# Editing a Small Helical Binder for a Bacterial NUDIX Hydrolase

The target is a NUDIX hydrolase from bacteria.

Target sequence: MNFCSHCAAPVVSLIPQDDNRPRSICTSCGRIHYQNPKIVVGCIPIWETRILLCKRNIEPRKGFWTLPAGYLECNETTEAGARRETAEETGASVVALQPYRLFDIVHIGQVYLMFLARLQAPRFHATRESMEVRLFEEKEIPWSTIAFPVIEKTLRHYWHDRPENNFSFRLEQETGTMQKDD

Starting binder sequence: RRRRRTFAAYFAGNPEGVKRQSARLTAALEKAKAKHGDNLAGFVAAAYKIKDKFKKYMDEDELLEYLQVYL

Predicted starting complex, target first:
Amino acid sequence: MNFCSHCAAPVVSLIPQDDNRPRSICTSCGRIHYQNPKIVVGCIPIWETRILLCKRNIEPRKGFWTLPAGYLECNETTEAGARRETAEETGASVVALQPYRLFDIVHIGQVYLMFLARLQAPRFHATRESMEVRLFEEKEIPWSTIAFPVIEKTLRHYWHDRPENNFSFRLEQETGTMQKDD
Amino acid sequence: RRRRRTFAAYFAGNPEGVKRQSARLTAALEKAKAKHGDNLAGFVAAAYKIKDKFKKYMDEDELLEYLQVYL
């Protein structure tokens, strides 16, 4: 953040009195702008033995496969957000959303919340953001072209858990950033 | 859906411009990742400095999407 959202004056980074973190402070009005993590919500849409993936039509990783996901908006629940993003990116409707994995990606200030979900019907289509939308069996998963590590981890957990139908909700930390605090 | 500042939005109607800037950003990020290795805090700090070279074409959210490739 370089400019105050209230008055458009420049901001500076400093630690306010009675605080312990750098904040963006307006050089004109003195307003303190707190910056919080963003929440990404998404799901694994499931149809029988297959899952729905979407092939990215935007950079980065255009042409790579991912799960439907996007930023949670104000005035919606995390479940509603995951359903909305699925509809927007794949045209599909999902039901029975169940929280599955939460990833803390601290270095970029993001939290990923991934649900399991059932496709209401095997109806879906390409969209502006997804050049192809397709159901995959486990053996068909294009591991070398999964767009993001967080998506690959979600998928690997799913296929690991599926044989025993043991879909416990778990918190995950980002790879290569193992923290001292467990 | 809210429209974001992205390479795609800035270069609407010019897909070669999108490809060129995306490739430039990716190459710079690859170099920074190689330099910093598992020092993700250092890599992310370098990535924000790299973003300054692209600030008229993209917002922070697009940068974060590129960084997801490495995290």

Every structure and every outcome below is computed, not measured: binding was judged from predicted models of the complex.

## L67W

What happens when L67, on the binder's helix 4, becomes the much larger W? This design is predicted to bind more weakly, so the starting binder remains the parent. L67 rests against the target's I108, and W67 does too, so the swap adds bulk without reaching a new residue. Elsewhere, the binder's V44 loses its contact with I108, and D61 loses its hydrogen bond to the target's Y71. The larger ring may simply crowd this spot.

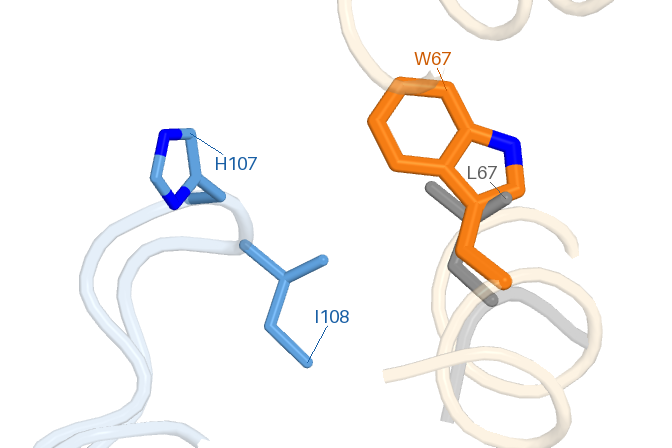
L67W, with the old side chain in gray, the new one in orange and the target's H107 and I108 in blue. Only one of the repeated predictions is pictured each time, with dashes for its possible hydrogen bonds; the discussion ignores those that don't recur across predictions.

## Q68L

Q68, also on helix 4, hydrogen-bonds to the target's Q110 and touches Y112 and F148. Is a greasy L a fair trade for that polar side chain? The modelled interaction gets stronger, and this design becomes the new parent. L68 gives up the hydrogen bond but keeps both aromatic neighbors. A nonpolar side chain probably suits those rings better than an amide does.

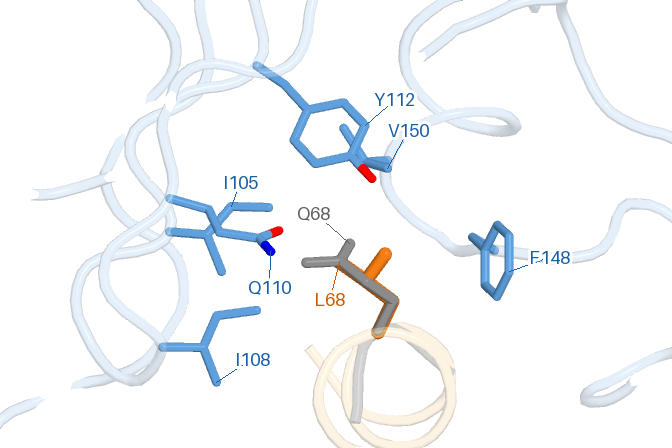
Q68L beside the target's I105, I108, Q110, Y112, F148 and V150.

## R2L

Near the start of the chain, in a loop, R2 only grazes the target's E88. Could L do more there? In the prediction it comes out level with the parent, which stays in place. L2 does find new neighbors, the target's V40, G70 and Y71, while the binder's V44 loses its contact with H107. The gain and the loss may roughly cancel.

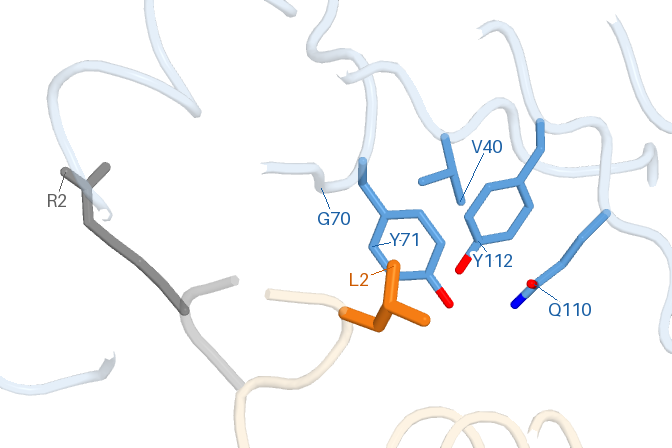
R2L, with the old binder laid onto the new pose, near the target's V40, G70, Y71, Q110 and Y112.

## E65Y

E65 on helix 4 forms a salt bridge with the target's R56 and leans on P60. What if it becomes the aromatic, uncharged Y? The design is expected to be a weaker binder, and the parent is kept. Y65 still meets P60 and adds contacts with the target's Y71 and F148, but the charge pairing with R56 is gone. The new aromatic contacts may not fully repay that loss.

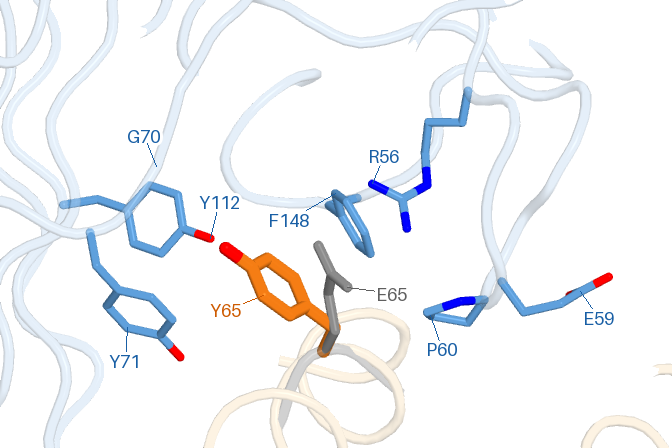
E65Y near the target's R56, E59, P60, G70, Y71, Y112 and F148.

## L40M

Does it matter whether position 40, on helix 3, holds L or the more flexible M? Hardly: the predicted binding is about the same, and the parent carries on. Both side chains sit against the target's H107. They are similar in size and both nonpolar, which probably explains the tie.

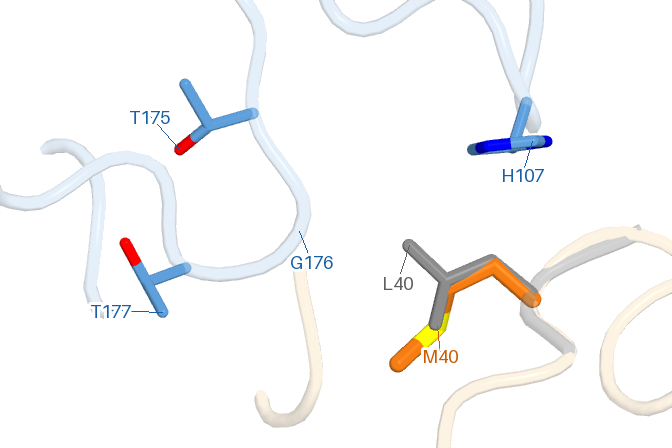
L40M facing the target's H107, with T175, G176 and T177 nearby.

## R1K

R1, the first residue of the binder, hydrogen-bonds to the backbone of the target's A69 in the parent's model. Will K, which carries the same positive charge, serve as well? The prediction puts the two designs about even, and the parent stays. K1 makes no lasting contact with the target, so whatever R1 contributes here seems to be small.

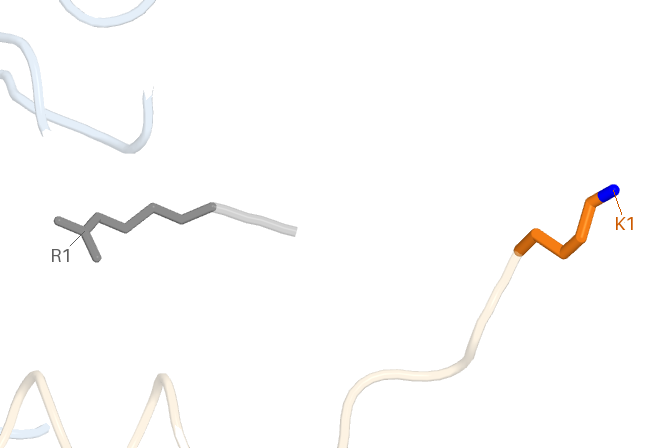
R1K, with the old binder laid onto the new pose and no target residue close enough to be drawn.

## A41P

Proline is usually awkward inside a helix, so what does P do at position 41 on helix 3? It makes no real difference in the prediction, and the parent is unchanged. A41 lies at the edge of contact with the target's H107, while P41 presses against it more fully. That added contact brings no visible gain, and the contacts don't say why.

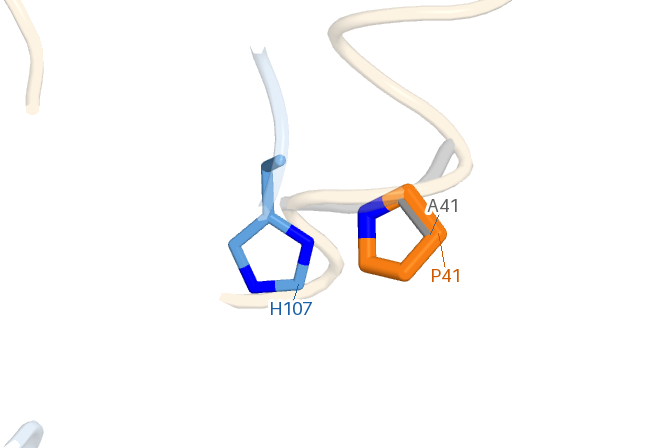
A41P next to the target's H107.

## R3Q, E62L, E65R and V69S

Here four swaps arrive together: R3 to Q in the opening loop, and E62 to L, E65 to R and V69 to S on helix 4. How does the set fare? It comes out behind in the prediction, and the parent holds. R65 now faces the target's R56 with a like charge, where E65 had paired with it. S69 hydrogen-bonds to the target's R61 but loses V69's contact with F148. Q3 and L62 make only slight contact. The repulsion at R56 is a plausible cost, but no single swap can be blamed.

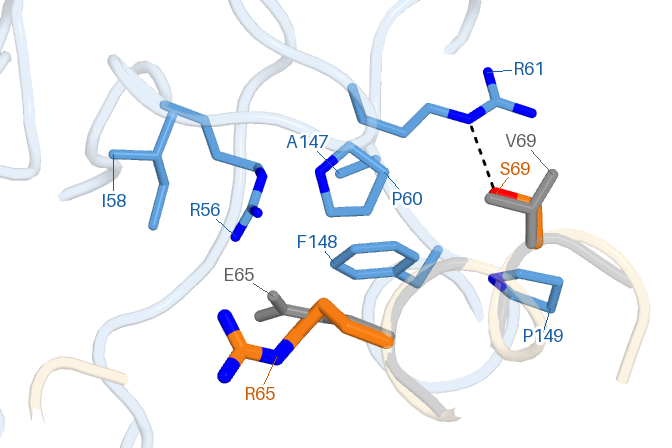
E65R and V69S near the target's R56, I58, P60, R61, A147, F148 and P149.

## E65F

Position 65 again, this time with F: how does a ring without a hydroxyl do? The design is predicted to bind about as well as the parent, which is retained. F65 loses the salt bridge with the target's R56, keeps P60 and gains Y71. Aromatic contact may be offsetting the lost charge pair. Y65 made similar trades and did worse, a difference the contacts don't explain.

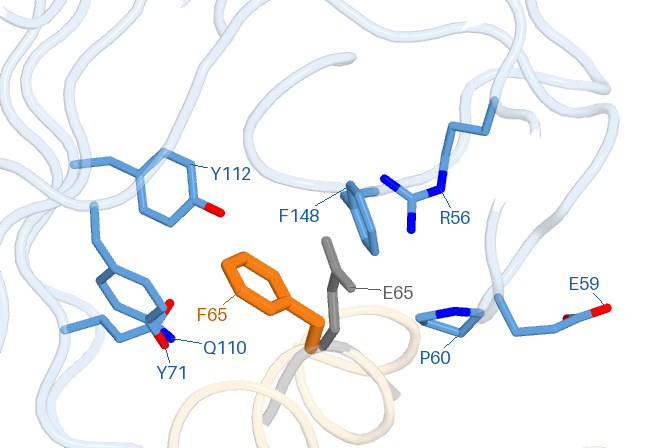
E65F near the target's R56, E59, P60, Y71, Q110, Y112 and F148.

## D38Q

D38 sits in a loop and makes no lasting contact with the target. Does removing its negative charge with Q change anything? The predicted outcome is essentially flat, and the parent remains. Q38 makes no lasting contact either, so a neutral result is unsurprising.

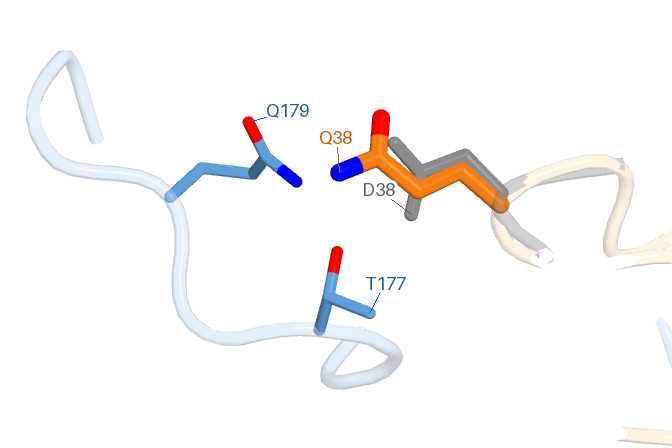
D38Q, with the target's T177 and Q179 the nearest residues drawn.

## Y66L

Y66 on helix 4 touches the target's E59 and P60. Can L, nonpolar but without a ring, replace it? The modelled interaction becomes far weaker, and the parent is kept. L66 still reaches P60 but no longer E59, and the binder's S22 loses its own contact with E59. The smaller side chain probably leaves this corner poorly filled.

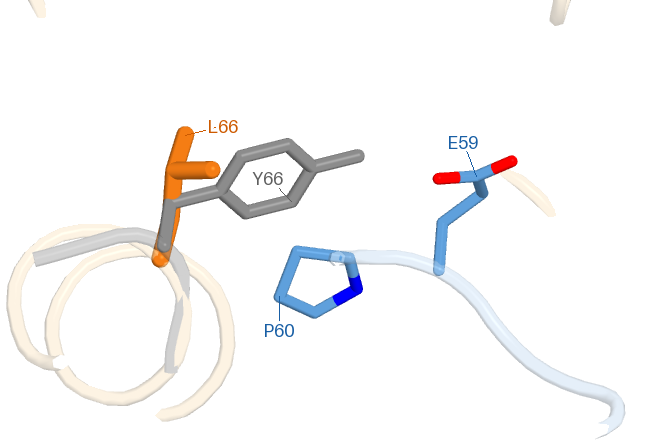
Y66L at the target's E59 and P60.

## L64V

What if L64, which sits against the target's I108 from helix 4, is trimmed to V? The prediction shows no clear change, so the parent stands. V64 keeps I108 and also touches the target's Q110. One small nonpolar side chain seems to do about as well as the other.

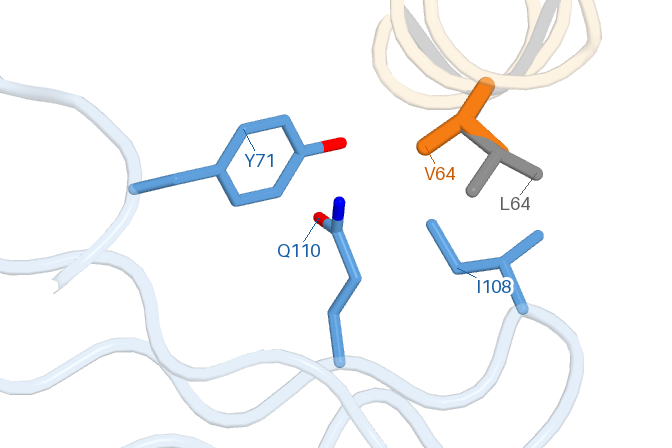
L64V near the target's Y71, I108 and Q110.

## L67Y

Position 67 returns with Y, a ring that carries a hydroxyl. Does it fit against the target's I108? This design is expected to be a weaker binder, and the parent stays. Y67 still touches I108, but the whole binder settles differently, and D61 trades its hydrogen bond to the target's Y71 for contact with K38. As with W67, a bulky ring may be too much here.

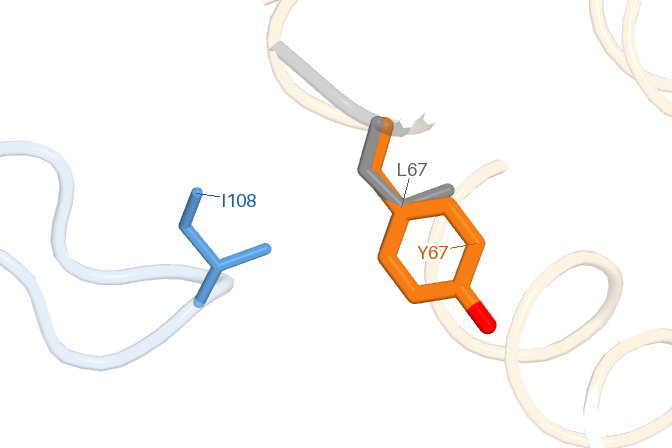
L67Y against the target's I108.

## L64N

What does a polar N do at position 64, beside that same I108? It comes out ahead in the prediction and becomes the new parent. N64 still touches I108 and adds a hydrogen bond to its backbone, which leucine's side chain cannot make. That may be the source of the gain, although contacts shift elsewhere too: the binder's Y48 gains H107, while S22 loses E59 and L40 loses H107.

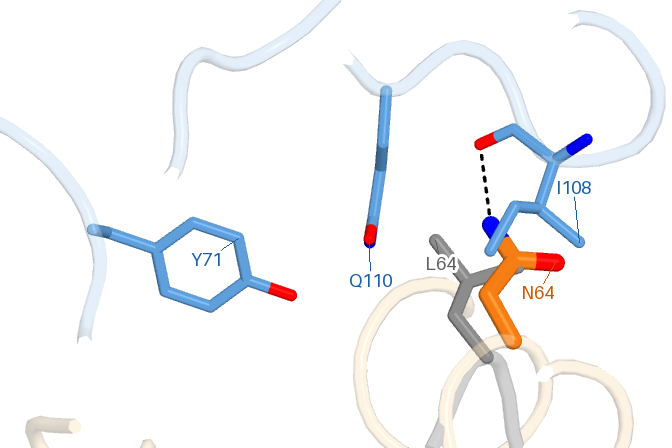
L64N near the target's Y71, I108 and Q110.

## R1M, A8E, K51Y and E62Y

Another set of four: R1 to M in the opening loop, A8 to E on helix 1, K51 to Y on helix 3 and E62 to Y on helix 4. What do they do together? The design is predicted to bind more tightly, and it becomes the parent. E8 touches the target's I58 and hydrogen-bonds to the backbone of E59. Y62 hydrogen-bonds to that backbone as well and lies against E59, which S22 also contacts again. M1 and Y51 make no lasting contact, and N64 loses its hydrogen bond to I108. The new contacts around E59 are a likely reason, but the swaps were never separated.

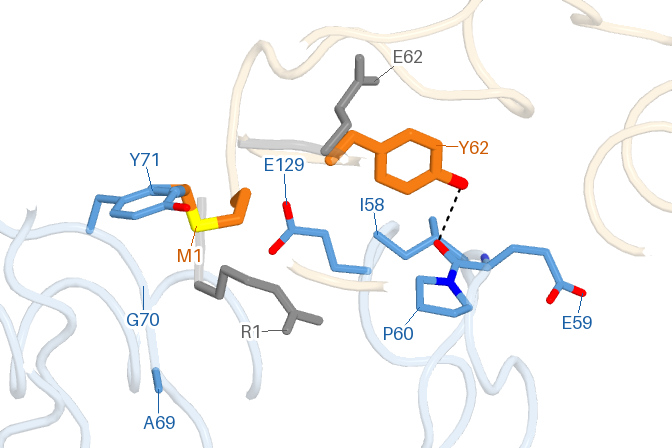
R1M and E62Y near the target's I58, E59, P60, A69, G70, Y71 and E129.

## Y66M

Would M, long and flexible, stand in for Y66? The design is predicted to bind much more weakly, and the parent is retained. M66 keeps the target's P60 but loses E59, just as L66 did. E8 also loses its contacts with I58 and E59, and S22 its hydrogen bond to E59. An aromatic side chain seems to matter here.

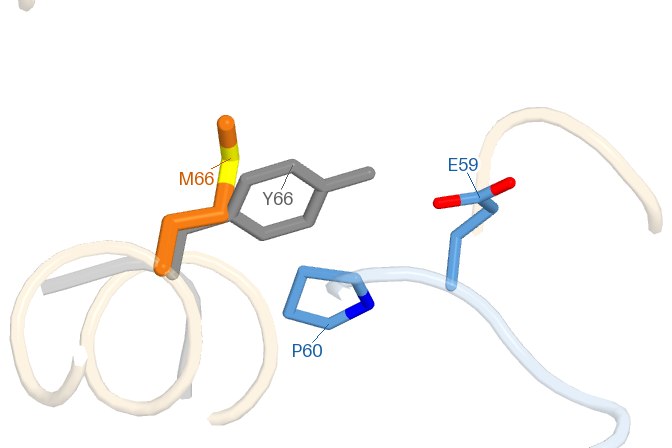
Y66M at the target's E59 and P60.

## The design that comes out on top

The overall best is the parent carrying Q68L, L64N, R1M, A8E, K51Y and E62Y. It is predicted to bind far more tightly than the starting binder.

Final binder sequence: MRRRRTFEAYFAGNPEGVKRQSARLTAALEKAKAKHGDNLAGFVAAAYKIYDKFKKYMDEDYLNEYLLVYL

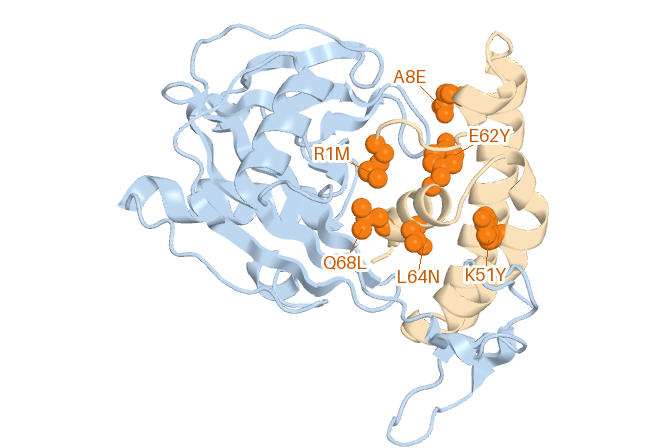
The whole final complex, with the target in pale blue, the binder in pale orange and the side chains that differ from the start as orange spheres.

## What this target wants from a binder

The predictions favor a binder that lays its fourth helix across the target, with helices 1 to 3 adding support. Y66 is the clearest requirement: both nonpolar replacements lose the target's E59 and fare far worse, so keep the tyrosine. At position 68, a nonpolar leucine suits the target's Y112 and F148 better than glutamine. At 67, leucine is favored over the bulky rings of W and Y.

Position 64 tolerates L or V beside the target's I108, but N does better, perhaps through a hydrogen bond that does not persist in the final model. At 65, glutamate pairs with the target's R56; F matches it, Y falls behind, and R is best avoided on charge grounds, though it was tried only alongside other swaps. Around the target's E59, E8 and Y62 look helpful, but their separate worth is unknown.

Positions 38, 40 and 41 accept the single swaps tried with little predicted change, as do 1 and 2, so they offer less to gain than helix 4.